Q: The target is Immunity protein 50 from Enterobacterales: MNIIDAIDSNLFLKELFPLGLTEDVFLGQIGFDVEGRISLNIHTKQRPEKEIVKWGVWGKDYDVIVIKLLGRGGKSVNIKNLKNINYSPLFIAQHNDGYIIKQVSDSWSVEFDFDIMIFQRCNVYIDGGDDPAL

The starting binder is a nanobody: QVQLQESGGGLVQAGGSLRLSCAASGNIFSKNAYGWYRQAPGKEREFVAGINSYGVTIYADSVKGRFTISRDNAKNTVYLQMNSLKPEDTAVYYCAVHSSGSFVFVNSAAYWGQGTQVTVSS

Backbone model:
């Protein structure tokens, strides 16, 4: 089981990554509101197993895939030194009521929970551009 | 094939401490995530603590601040230090190894230990 298995409406993601996300990821945008709604963008440099014509050629036209997610049921958030966030292993634990996500590196950390996370769409870009998350 | 053997359970008074050990046999210990789970009578098995292949830890809210998971790759052993124990912590505690180095889901456990009983008396 992988993070993709914890995402609703995940058929396209499973076609891209049949073995799941197995490499370090970047949490490029993390949003929370007072109603427990979550927006989450996961960036991956992992080559997809499926060719998507409108994205062009892997390695030439794009080498990053952004997975855009909307979630609900967020109860707590702990973030330290957000400006230092970078590609890192993503750790996920399932509790009966939902999931806990954590990412940690030398001087930064992100930890939050959610009940449901729903896939919205993917965007792609070439790393080294001026606008990697949008 | 991986085999897991828990030890360190027992009877303890409320406020006391126990240290559980989970000895793993096999060559892939350092690349796997491990979890501690517990099951009280009449309840579903629940997550307690997890540790990934990089040593990063996650805890259930009910044990955060009281329990500490750790691993010793040289000994192929995962530990659960349980402090400030409460009667509500009474359960059979299970160690699990997960096929991923980063994901600890109840349904994704590749192997389970046999369990060790922890009983906390008032």
């Amino acid at each position: 089981m992988n993070i993709i298995d914890a995402i609703d409406s995940n058929l396209f993601l499973k076609e891209l990554f049949p073995l799941g996300l197995t490499e370090d990821v970047f949490l490029g945008q993390i949003g929370f509101d007072v109603e427990g709604r979550i927006s989450l963008n996961i960036h991956t440099k992992q080559r997809p197993e499926k060719e998507i014509v409108k994205w062009g050629v892997w390695g030439k036209d794009y080498d990053v895939i952004v997975i855009k997610l909307l979630g609900r049921g967020g109860k707590s958030v702990n973030i330290k030194n957000l400006k230092n966030i970078n590609y890192s292993p993503l750790f996920i634990a399932q509790h009966n009521d939902g999931y806990i996500i954590k990412q940690v590196s030398d001087s930064w950390s992100v930890e939050f929970d959610f009940d449901i996370m729903i896939f919205q769409r993917c965007n792609v870009y070439i790393d080294g551009g001026d606008d990697p998350a949008l | 094939q991986v085999q897991l053997q828990e030890s360190g359970g027992g009877l303890v008074q409320a406020g006391g401490s126990l240290r559980l050990s989970c000895a793993a046999s096999g060559n892939i210990f350092s690349k796997n995530a491990y979890g501690w789970y517990r099951q009280a009578p009449g309840k579903e098995r629940e997550f307690v603590a997890g540790i990934n292949s990089y040593g990063v830890t996650i805890y259930a809210d009910s044990v955060k601040g009281r329990f500490t998971i750790s691993r010793d790759n040289a000994k192929n052993t995962v530990y659960l230090q349980m402090n400030s124990l409460k009667p509500e912590d009474t359960a059979v505690y299970y160690c699990a190894v997960h096929s991923s180095g980063s994901f600890v889901f109840v349904n994704s456990a590749a192997y389970w230990g046999q369990g060790t009983q922890v009983t906390v008396s008032s």

Where do they meet?

A: Mainly along the target's strand from F91 to Q94, with nearby residues such as P89, I100 and K102, and at its N-terminus. The binder's CDR2 covers target F91 and K102, while its CDR3 pairs with the strand through backbone hydrogen bonds. Numbering runs sequentially along each chain, without an antibody scheme. All structures and effects on binding here are computed guesses, presumably reasonable but unmeasured.

Q: Each change is compared with the best design so far, the reference. What does N52F do in the first round?

A: It comes out far behind in the prediction. Binder N52, in CDR2, rests against target F91, and with phenylalanine there the binder cannot be placed reliably. The ring may be hard to accommodate in this design.

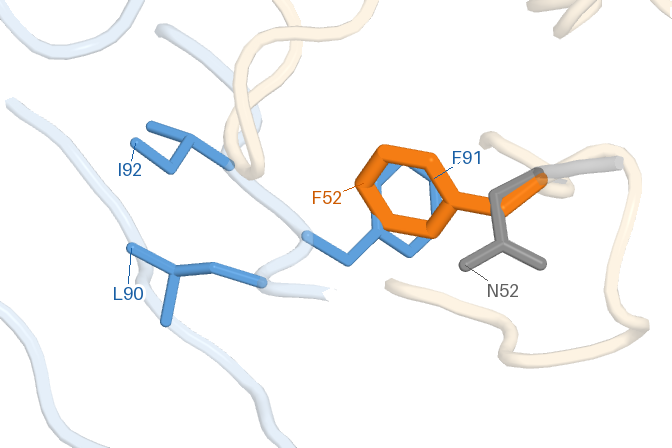
N52F laid onto the earlier design's pose, with the old side chain gray, the new one orange and target L90, F91 and I92 blue. Here and below, any dashes link polar atoms that lie close in one sampled model; the discussion ignores those that don't recur across predictions.

Q: What about F103L in CDR3?

A: Predicted binding is much weaker. The phenylalanine lies against target N2, I3 and I92. Leucine is also hydrophobic, but it yields no dependable complex, so there are no new contacts to explain the loss.

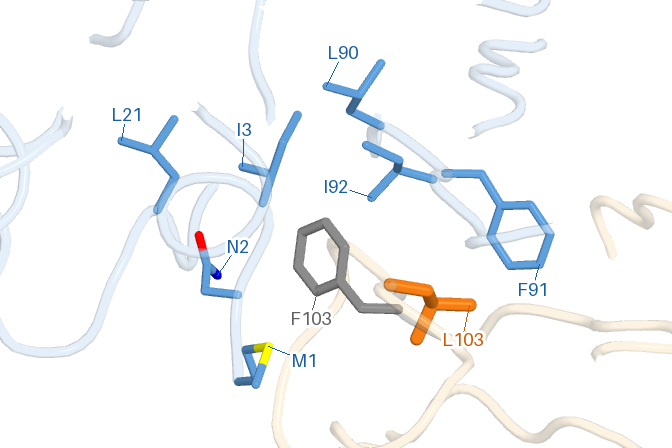
F103L, with target residues including N2, I3 and I92.

Q: And Y59K in CDR2?

A: The prediction is about level, so the reference stays. Tyrosine and lysine both only graze target I100, which probably explains why the added charge matters little.

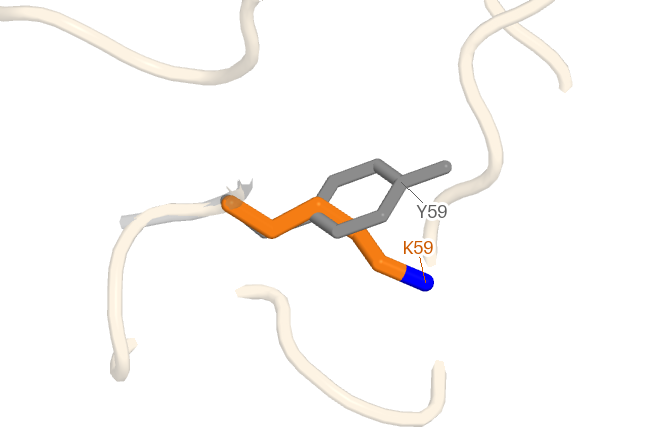
Y59K, with no target residue near enough to be drawn.

Q: How does N52L fare?

A: It falls far behind in the prediction. Leucine is close in size to the asparagine beside target F91, yet no convincing binding arrangement emerges. The polar amide may therefore matter in this design, beyond size alone.

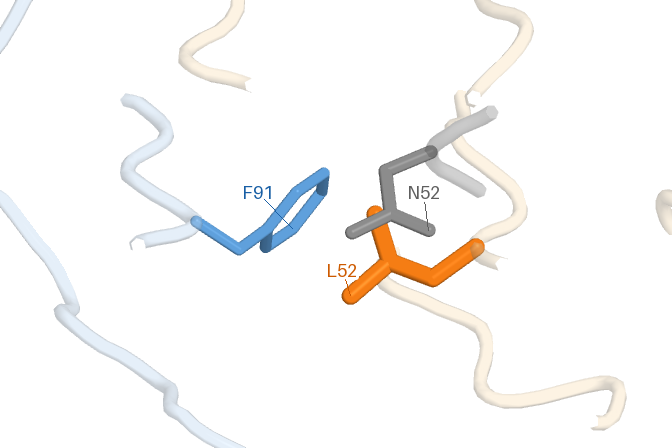
N52L beside target F91.

Q: What happens with H98F in CDR3?

A: Modelled binding is much weaker. The histidine has no consistent contact with the target, but replacing it leaves the binder's placement uncertain. The contacts don't explain this, though an effect on loop shape is possible.

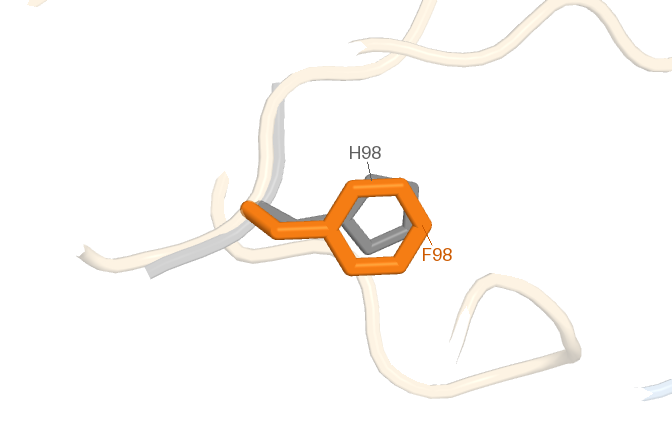
H98F laid onto the earlier design's pose, with no target residue near enough to be drawn.

Q: And N52Y?

A: This round ends far behind in the prediction. Tyrosine brings a ring and a polar hydroxyl to where asparagine meets target F91, and the complex is again poorly defined. Polarity on a bulky ring seems no substitute for the small amide here.

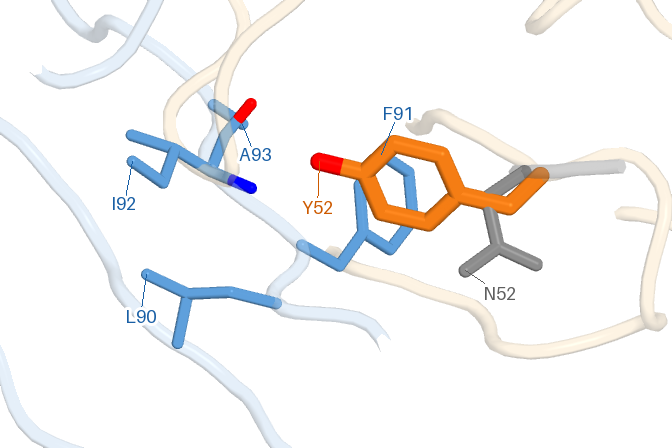
N52Y laid onto the earlier design's pose, near target L90, F91, I92 and A93.

Q: What does S102W do in CDR3?

A: Predicted binding is essentially unchanged, and serine stays. Both residues make a backbone hydrogen bond with target I92. Tryptophan also reaches target L21, T22, E23 and P89, but covering that extra surface brings no evident gain.

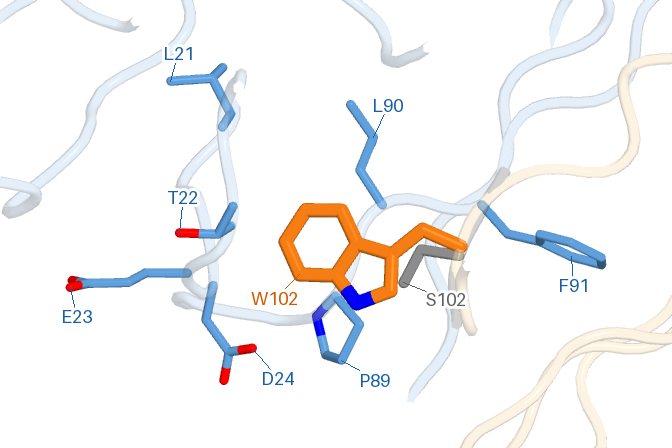
S102W, with target residues including L21, T22, E23 and P89.

Q: How about V56F in CDR2?

A: It comes out far behind in the prediction. Valine nestles among target F91, K102 and V104, whereas the variant finds no trustworthy fit. That space probably suits a compact side chain better than a ring.

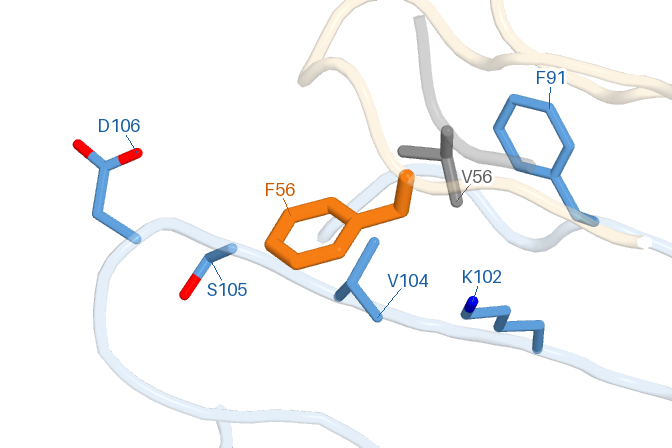
V56F, with target residues including F91, K102 and V104.

Q: And F105I in CDR3?

A: Predicted binding is far weaker. The phenylalanine spans target M1, N2, I92, A93, Q94 and Y99, bridging the N-terminus and the strands. With isoleucine the docking becomes unreliable, perhaps because a shorter, branched side chain cannot cover that patch.

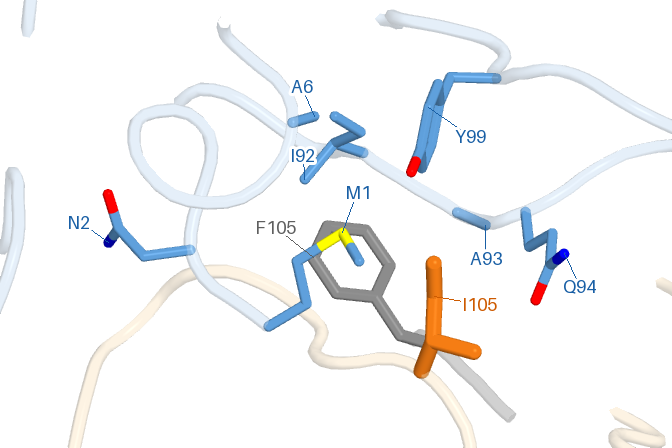
F105I, with target residues including M1, N2, I92, Q94 and Y99.

Q: What comes of I58L in CDR2?

A: The prediction puts it far behind. Isoleucine sits against target F91, I92, A93, I100 and K102, and leucine leaves the binder without a settled position. The two are the same size, so the placement of the branch probably matters.

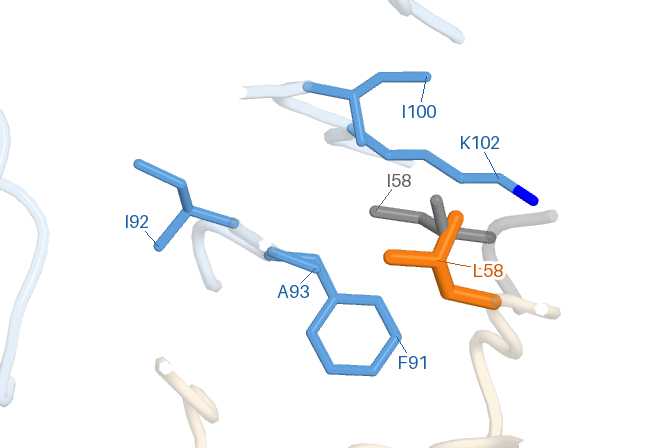
I58L among target F91, I92, A93, I100 and K102.

Q: What about Y54E in CDR2?

A: It comes out ahead in the prediction and becomes the reference. Glutamate touches target P89 as tyrosine does, while binder S108 loses contact with target M1. A smaller, charged residue may suit this edge of the site, but no new salt bridge appears and the contacts leave the gain unexplained.

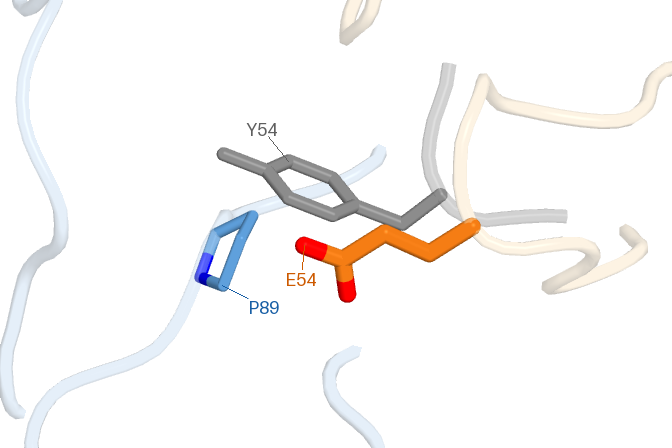
Y54E beside target P89.

Q: With E54 in place, what does V106I do in CDR3?

A: Predicted binding is stronger, and the change is kept. Valine only brushes target Q94, whereas isoleucine makes a backbone hydrogen bond to it, and binder S108 regains target M1. The larger hydrophobic side chain may help indirectly, by settling the loop against the strand.

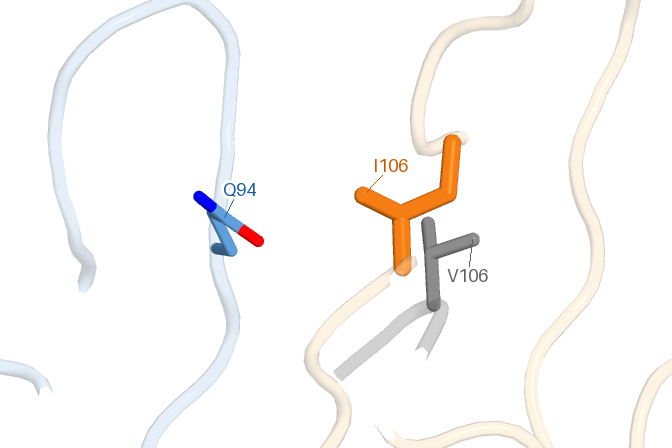
V106I beside target Q94.

Q: And F103A on that reference?

A: It moves ahead in the prediction and is carried forward. Phenylalanine at this stage touches target M1, N2 and I92. Alanine touches just N2, and binder F105 picks up contact with N2 as well. Less bulk may let the loop sit better, but leucine's loss in the starting design argues against a simple size rule.

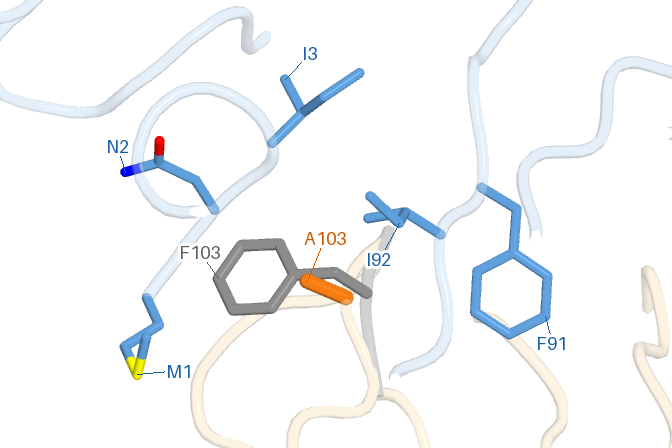
F103A, with target residues including M1, N2 and I92.

Q: How does I58L fare alongside E54, A103 and I106?

A: Predicted binding is weaker, so isoleucine stays. Leucine keeps the same target neighbours and adds E111, while binder F105 trades target N2 for A93. The loss is milder than before, but it again suggests that isoleucine's shape fits better.

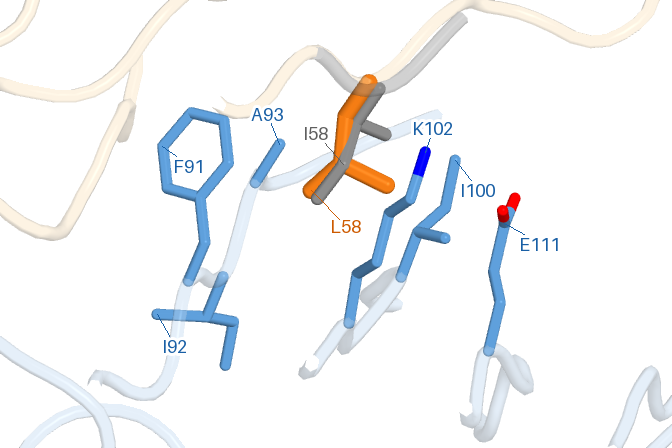
I58L among target F91, I92, A93, I100, K102 and E111.

Q: What does A103V do?

A: It draws about level in the prediction, and alanine stays. Valine adds target I3 and I92 to the N2 contact, while binder F105 gains target A6 and A93 and loses N2. These shifts may offset one another.

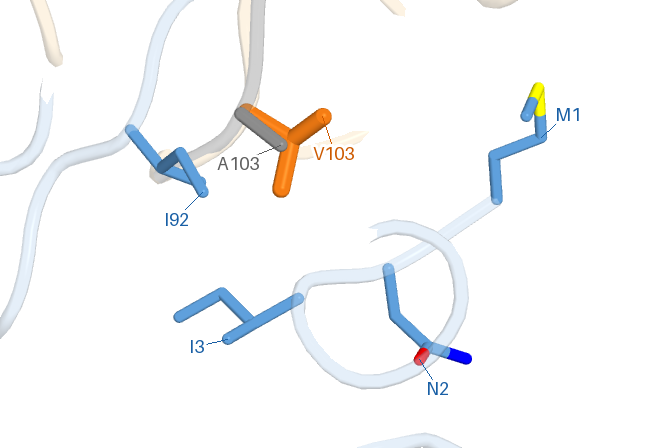
A103V near target M1, N2, I3 and I92.

Q: And N52F on the current reference?

A: Modelled binding is about the same, so asparagine is retained. Phenylalanine keeps target F91 and adds I92. Binder F47 gains target Q94 and binder S102 gains F91, but binder E54 loses target P89 and binder V104 loses F91. The ring can evidently be accommodated, so its earlier cost probably depends on the surrounding sequence.

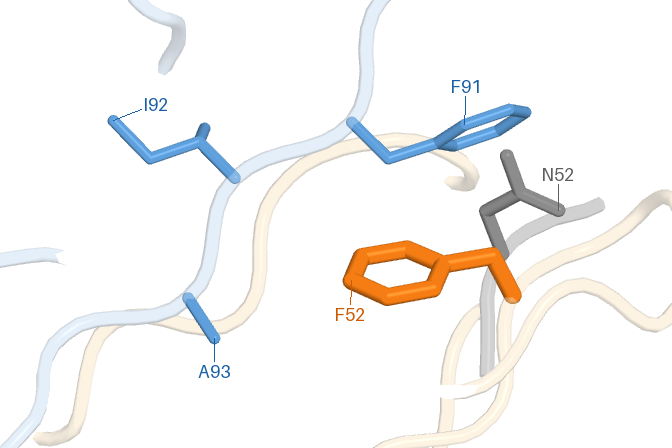
N52F near target F91, I92 and A93.

Q: What happens with G50Y in CDR2?

A: It lands far behind in the prediction. Glycine makes only glancing contact with target F91, and tyrosine gives no credible complex. There is probably too little room for a large side chain between the binder and the strand.

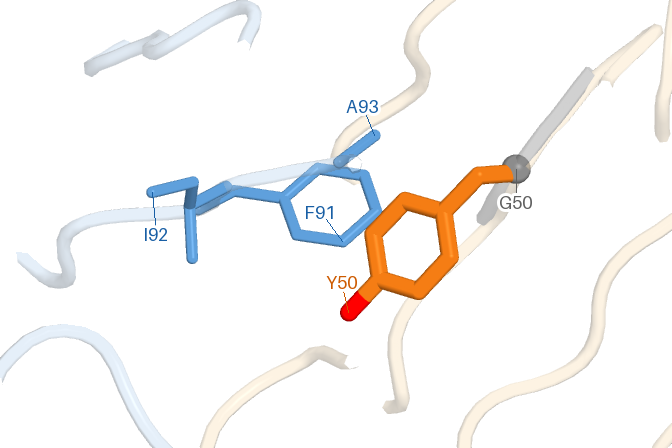
G50Y laid onto the earlier design's pose, near target F91, I92 and A93.

Q: Which design is best overall?

A: The one carrying Y54E, F103A and V106I. It comes out far ahead of the start in the prediction, with a confidently modelled interface.

Its sequence is: QVQLQESGGGLVQAGGSLRLSCAASGNIFSKNAYGWYRQAPGKEREFVAGINSEGVTIYADSVKGRFTISRDNAKNTVYLQMNSLKPEDTAVYYCAVHSSGSAVFINSAAYWGQGTQVTVSS

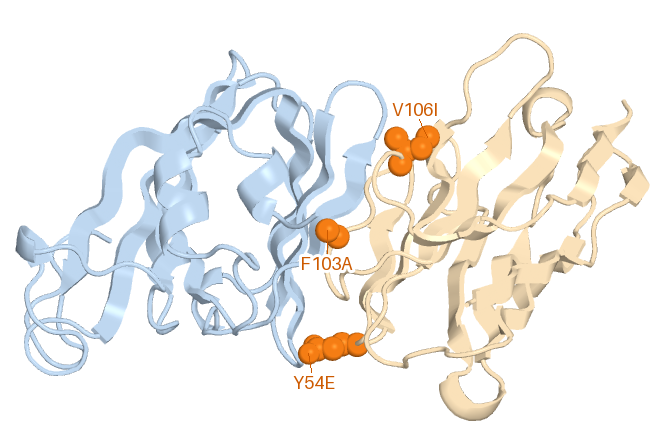
The whole final complex, with the target pale blue, the binder pale orange and the side chains changed by Y54E, F103A and V106I as orange spheres.

Q: What does this target want from a binder?

A: The predictions favor a CDR3 that lies along the target's strand, with binder S102, V104 and I106 making backbone hydrogen bonds to target I92 and Q94. Around that pairing they favor hydrophobic side chains of particular shapes: the binder's aromatic F105 between the target's N-terminus and strands, and its compact, beta-branched V56 and I58 over target F91 and K102. In the framework, F47 and A60 meet target H95, and K64 forms a salt bridge with target E111, though no round tests them.

Elsewhere on the binder, the predictions prefer glutamate to tyrosine at 54 and isoleucine to valine at 106. With those in place, alanine or valine suits 103. Lysine at 59 and tryptophan at 102 make little difference in the starting design.

They disfavor rings at 50 and 56, leucine at 58, isoleucine at 105 and phenylalanine in place of H98. Asparagine is the safest choice at 52, where the same ring is costly in one design and tolerated in another, so a change is best judged in the sequence that will carry it.